The site on this bacterial thiamine biosynthesis protein poses a mixed chemical problem. Methionine, proline and aliphatic side chains lie among charged groups and exposed backbone, so a binder must cover nonpolar surface while accommodating the polar atoms beside it. The binder here is a nanobody, numbered sequentially along its chain and not by an antibody scheme. All structures, and every gain, loss or lack of change described, come from computation and not from measurement.

Target sequence: MRAIVVNGRAMPIPGGGCVADLVEALGHTGKRIAVELNGDIVPRGRYRDVALNAGDHIEIVIAVGGG

Starting nanobody: QVQLVESGGGSVQAGGSLRLSCAASGNISSIIMVGWFRQAPGKEREGVAALDIRRGSAYYADSVKGRFTVSLDNAKNTVYLQMNSLKPEDTALYYCAAWVISDLENSKILVISAYWGQGTQVTVSA

At the start, the nanobody's CDR1 touches target Met11, Pro12, Pro14 and Leu26, while CDR2 reaches target Met1, Pro14, Gly15 and a helical stretch around Glu24. CDR3 runs along the target's strands near Arg9 and Ile62. Every edit is to the nanobody, and each design is compared with the template, meaning the best design so far.

The first design is p.Ile32Ala/p.Arg55Met/p.Tyr59Ser. In CDR1, Ile32 rests against target Leu26. In CDR2, Arg55 forms salt bridges with target Asp21 and Glu24 and a hydrogen bond to the Gly15 backbone, while Tyr59 covers target Pro14 and Gly15. The combination is predicted to be harmless but no improvement, and the template stays. Met55 lies against target Glu24, Ala32 grazes target Ala25, and Ser59 grazes target Met1 and Ile13. The lost contacts may be dispensable, or the edits may offset one another.

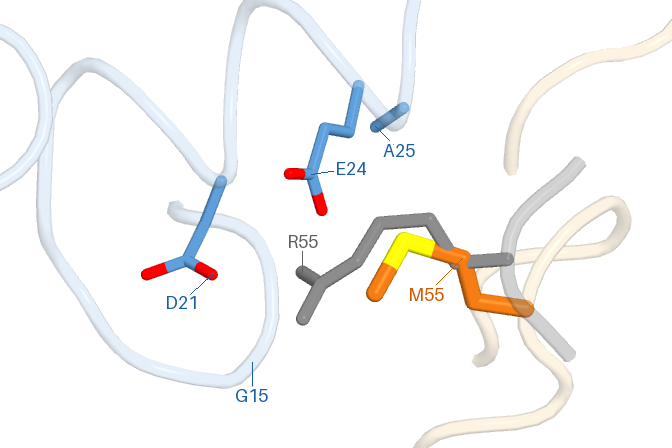
The p.Arg55Met edit near target Gly15, Asp21, Glu24 and Ala25, with the old side chain gray, the new one orange and target residues blue, as in all close-ups. The close-ups each come from a single predicted structure, whose polar contacts are dashed; some don't hold up in repeat predictions, and the text doesn't count them.

In CDR3, p.Ser107Thr alters a residue that only brushes target Ile62 and Val64. The edit is expected to enhance affinity and is carried forward. Thr107 has no persistent contact with the target, so the contacts do not explain the gain. Its branched side chain might help to hold the loop in shape.

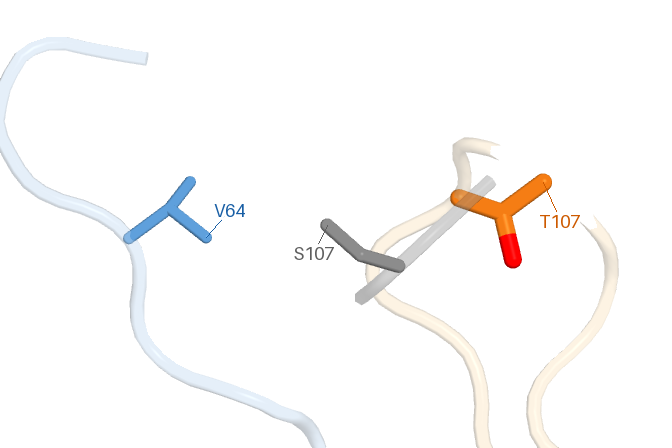
The p.Ser107Thr edit beside target Val64.

With p.Arg55Ile, the design replaces an arginine that in this template pairs with target Asp21 and hydrogen-bonds to the Gly15 backbone. Affinity is expected to fall, and the edit is dropped. Ile55 touches target Gly15 but cannot make either polar interaction. Nanobody Ile32, Met33 and Asp52 also lose their hold on target Leu26, Met11 and Ala25, respectively. Since the Met55 design gives up the same polar bonds at no net cost, this wider loosening may matter more.

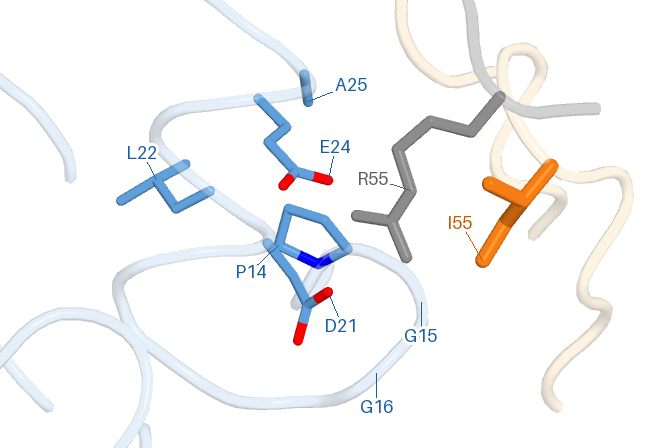
The p.Arg55Ile edit among target Pro14, Gly15, Asp21, Glu24 and Ala25.

The edit p.Trp99Tyr concerns a CDR3 tryptophan that lies on target Met11 and Pro12 and hydrogen-bonds to the Ala10 backbone. It is predicted to be harmful and is not kept. Tyr99 retains the nonpolar contacts, and nanobody Ala114 gains one with target Arg9, but the hydrogen bond disappears. The indole probably suits this spot because it combines a broad face with a well-placed donor.

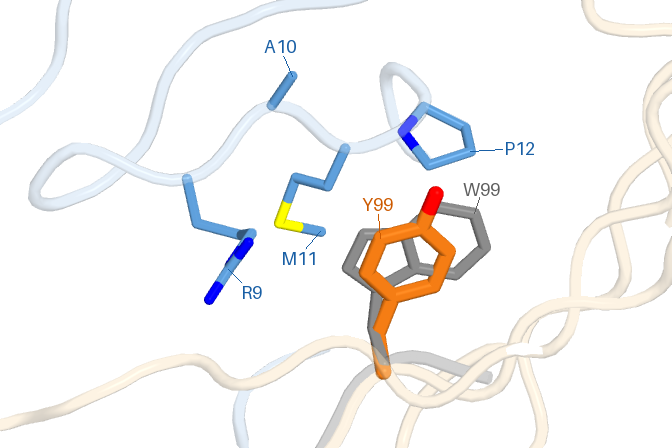
The p.Trp99Tyr edit with target Arg9, Ala10, Met11 and Pro12.

Next, p.Ile32Leu substitutes an isomer for the CDR1 residue touching target Leu26. This is expected to reduce affinity sharply, and the template stands. The complex can no longer be placed reliably, leaving no new contacts to inspect. Alanine is tolerated here in combination, so leucine's different branching may be more of a problem than any loss of isoleucine's contact.

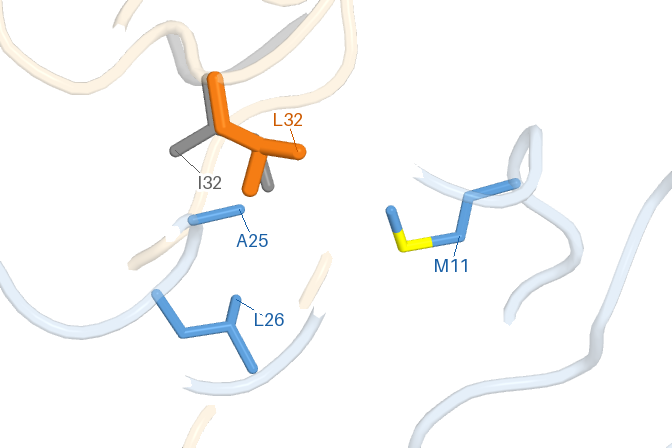
The p.Ile32Leu edit near target Met11, Ala25 and Leu26.

The design p.Arg55Lys puts another cation in place of the arginine that engages target Asp21 and Gly15. The prediction is that it is harmful, so Arg55 remains. Lys55 forms salt bridges with target Asp21 and Glu24 but lacks the backbone hydrogen bond. As with isoleucine, nanobody Met33 parts from target Met11 and nanobody Asp52 from target Ala25. Charge alone appears insufficient when the neighboring contacts slip.

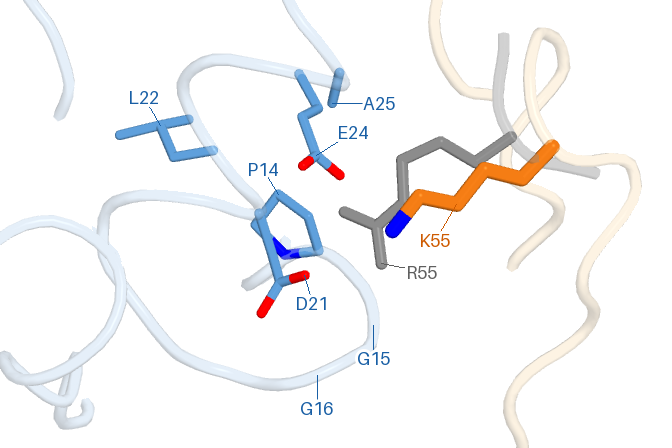
The p.Arg55Lys edit among target Pro14, Gly15, Asp21, Glu24 and Ala25.

In p.Ala50Ile/p.Arg54Lys/p.Trp99Asp, the outgoing CDR2 residues Ala50 and Arg54 touch target Met1 and Gly27, respectively, and Trp99 spans target Ala10 to Pro12. A large reduction in affinity is expected, and all three edits are discarded. No dependable binding arrangement emerges. A small carboxylate is a poor chemical match for methionine and proline, making Asp99 a plausible cause, although its effect is not isolated.

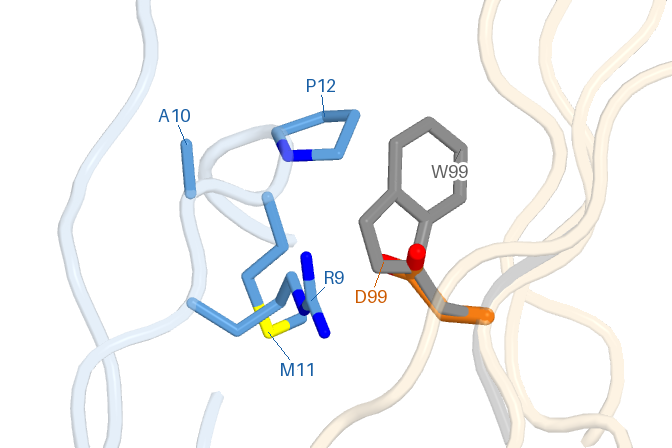
The p.Trp99Asp edit, drawn on the template's pose, with target Arg9, Ala10, Met11 and Pro12.

A single edit, p.Arg54Ile, changes the CDR2 arginine lying against target Gly27. It is predicted to be very harmful and is set aside. The nanobody's position on the target becomes uncertain, and the modest original contact does not account for so large an effect.

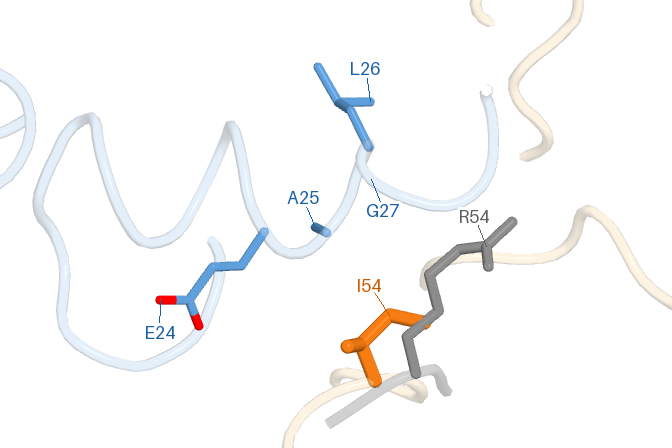
The p.Arg54Ile edit beside target Glu24, Ala25, Leu26 and Gly27.

Late in CDR3, p.Ala114Leu enlarges a residue that just reaches target Arg9. The change is predicted to be helpful and enters the template. Leu114 now sits against that arginine, probably using the nonpolar part of its long side chain. Elsewhere, nanobody Arg55 gains contact with target Ala25, while nanobody Leu110 loses contact with target His28.

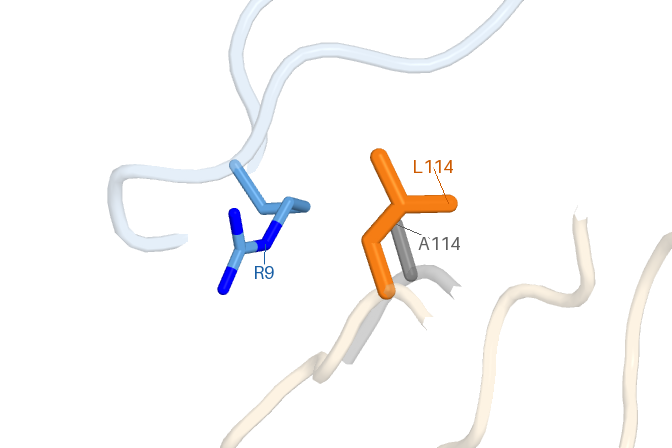
The p.Ala114Leu edit next to target Arg9.

The design p.Trp99Glu/p.Leu110Thr/p.Ser113Trp alters three CDR3 residues. Trp99 engages target Ala10, Met11 and Pro12, and Ser113 skims target Arg9. Leu110 contacts target Ile60 and Ile62, and its backbone hydrogen-bonds to target Asn7. Together the edits are expected to reduce affinity greatly, and none is retained. The modelled complex is too uncertain to give contacts. More polar residues facing two nonpolar patches could be responsible, as could the added bulk at position 113.

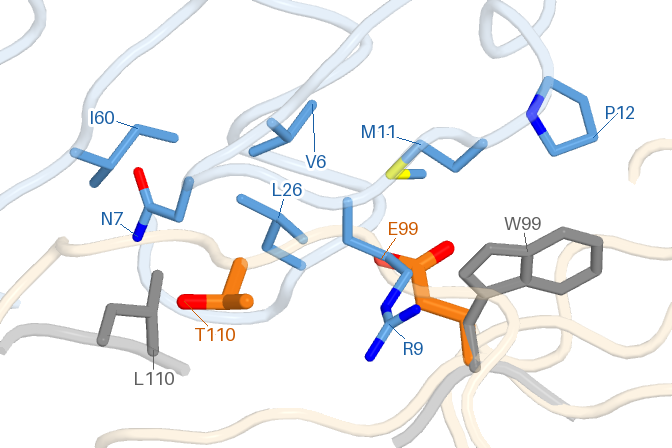
The p.Leu110Thr and p.Trp99Glu edits, drawn on the template's pose, with target Val6, Asn7, Met11, Pro12 and Ile60.

For p.Arg54Gly/p.Lys108Arg/p.Leu114Met, the original contacts are Arg54 with target Gly27, Leu114 with target Arg9, and a hydrogen bond between the backbones of CDR3 Lys108 and target Ile62. This set is predicted to be harmful, leaving the template unchanged. Gly54 makes no lasting contact, Arg108 touches target Ile62 and Val64 without the hydrogen bond, and Met114 stays on target Arg9. Nanobody Asp52 and Arg55 also lose contacts around the target's helix. A more flexible CDR2 is one possible reason, but the edits cannot be separated.

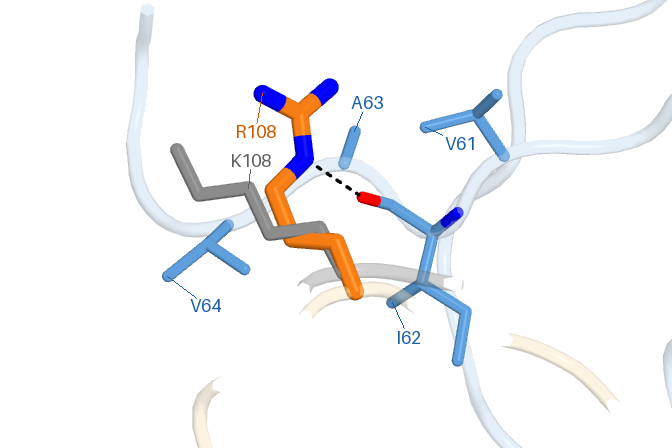
The p.Lys108Arg edit along target Val61, Ile62, Ala63 and Val64.

In CDR2, p.Asp52Val replaces a carboxylate that sits against target Ala25. Enhanced affinity is expected, and the edit is adopted. Val52 touches both target Ala25 and Pro14, nonpolar partners that probably suit it better than they suit a charge. The gain comes even though nanobody Arg55 loses its backbone hydrogen bonds to target Gly15 and Asp21.

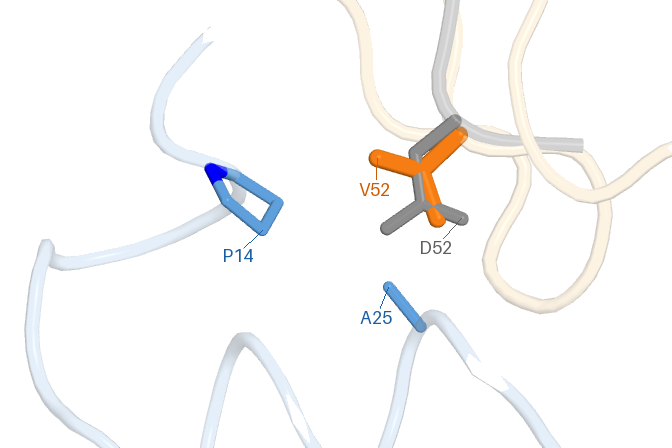
The p.Asp52Val edit with target Pro14 and Ala25.

The CDR3 design p.Asp103Val/p.Lys108Arg/p.Ile109Arg starts from Asp103 against target Ile62 and from Lys108, which bonds to the target Ile62 backbone and touches Val64. Ile109 has no regular partner. The trio is predicted to be helpful and becomes part of the template. Arg108 keeps the contact with target Val64 but not the hydrogen bond, Val103 brushes target Lys31, and Arg109 brushes target Ile62. These sparse contacts do not explain the gain, and no single edit can be credited.

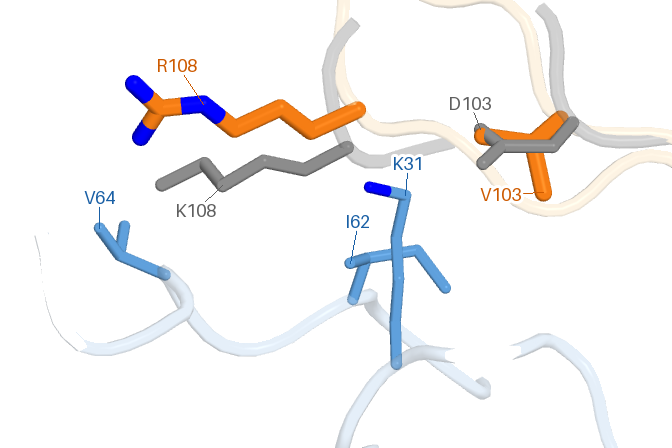
The p.Lys108Arg and p.Asp103Val edits near target Lys31, Ile62 and Val64.

In p.Tyr59Phe/p.Leu110Ile/p.Ser113Gly, Tyr59 covers target Pro14 and Gly15 and by now also hydrogen-bonds to the latter's backbone. Leu110 engages target Asn7, Ile60 and Ile62, and Ser113 skims target Arg9. This design is expected to enhance affinity, and its edits are carried forward. Phe59 spreads across target Met1 and Pro12 through Gly15. Ile110 keeps target Asn7 and Ile62 but not Ile60, and Gly113 remains marginal. Nanobody Ala50, Val52 and Ile112 lose contact with target Pro12, Pro14 and Val6, respectively. Losing the hydroxyl may let the ring settle onto more nonpolar surface, though the other edits could contribute.

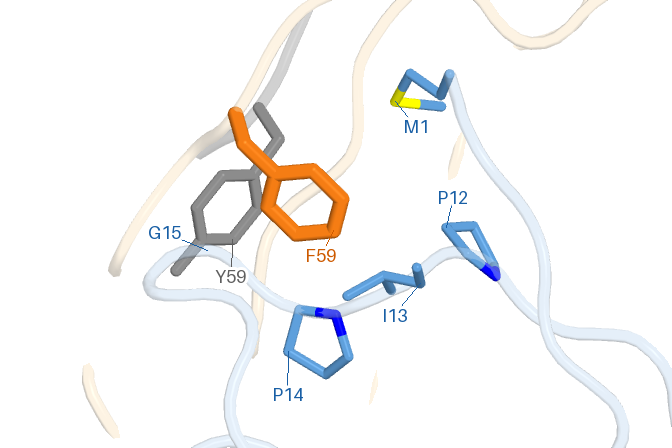
The p.Tyr59Phe edit with target Met1, Pro12, Ile13, Pro14 and Gly15.

The combination p.Arg54Val/p.Gly113Thr/p.Leu114Val replaces Arg54, now hydrogen-bonded to the target Glu24 backbone, along with Gly113 near target Arg9 and Leu114 against it. Affinity is expected to stay about the same, and the template is retained. Val54 rests on target Glu24, Thr113 and Val114 largely repeat their predecessors' contacts, and nanobody Ile112 regains target Val6. The contrast with Ile54 suggests that tolerance at position 54 depends on the surrounding sequence.

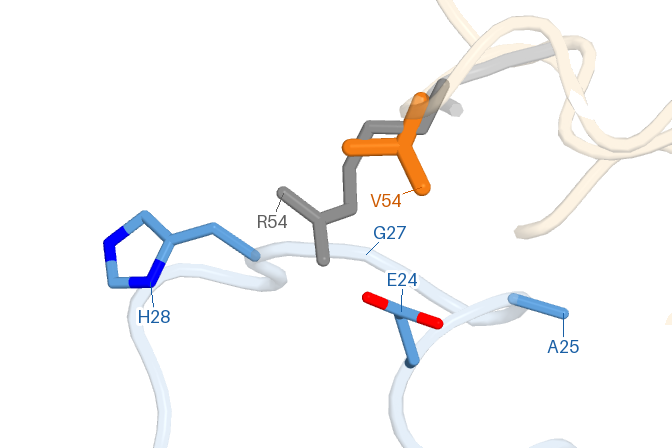
The p.Arg54Val edit beside target Glu24, Ala25, Gly27 and His28.

The edit p.Arg55Thr shortens a side chain that now lies against target Glu24 and forms a salt bridge with it. It is predicted to be harmless, with no gain to justify changing the template. Thr55 still touches that glutamate, suggesting that the charge pair adds little in this setting.

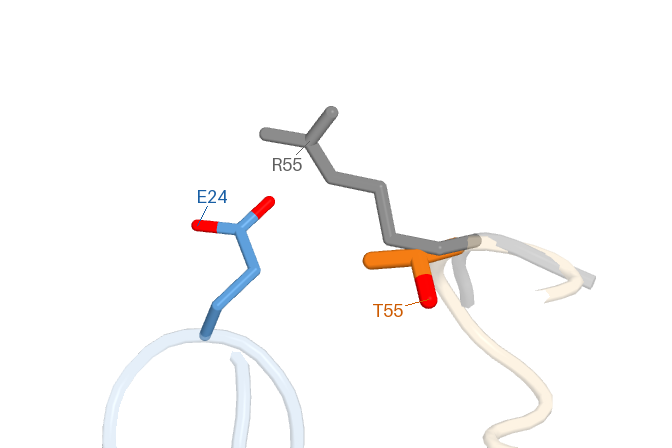
The p.Arg55Thr edit next to target Glu24.

The best design overall carries p.Asp52Val/p.Tyr59Phe/p.Asp103Val/p.Ser107Thr/p.Lys108Arg/p.Ile109Arg/p.Leu110Ile/p.Ser113Gly/p.Ala114Leu. Its interface is modelled with confidence, and it is expected to have much higher affinity than the starting nanobody.

Final sequence: QVQLVESGGGSVQAGGSLRLSCAASGNISSIIMVGWFRQAPGKEREGVAALVIRRGSAFYADSVKGRFTVSLDNAKNTVYLQMNSLKPEDTALYYCAAWVISVLENTRRIVIGLYWGQGTQVTVSA

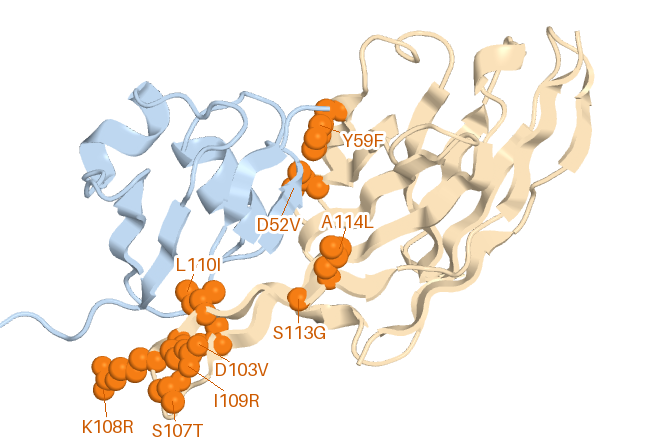
The final complex, with the target pale blue, the nanobody pale orange and side chains that differ from the start as orange spheres.

For this target, the predictions favor nonpolar coverage supported by backbone hydrogen bonds. Nanobody Trp99, Met33 and Phe59 cover the target's Met11 to Gly15 stretch, with Trp99 also bonding to the Ala10 backbone. Nanobody Val52 meets target Ala25, and Ile32 and Ile101 meet target Leu26. Along the strands, the backbones of nanobody Ile110 and Ile112 bond to target Asn7 and Arg9, Ile110 rests on target Ile62, and Leu114 lies against target Arg9. Single edits support tryptophan at 99, valine at 52, leucine at 114 and, for unclear reasons, threonine at 107. Phenylalanine at 59 and the other retained CDR3 edits are supported only in combination.

Salt bridges appear less decisive. Nanobody Arg55 pairs with target Glu24 but can give way to threonine in the final template, and the pairing of nanobody Glu105 with target Lys31 is untested. The predictions argue against leucine at 32, tyrosine at 99, isoleucine at 54, and isoleucine or lysine at 55, at least in the templates tried. Acidic residues at 99 also look best avoided, although they appear only alongside other edits.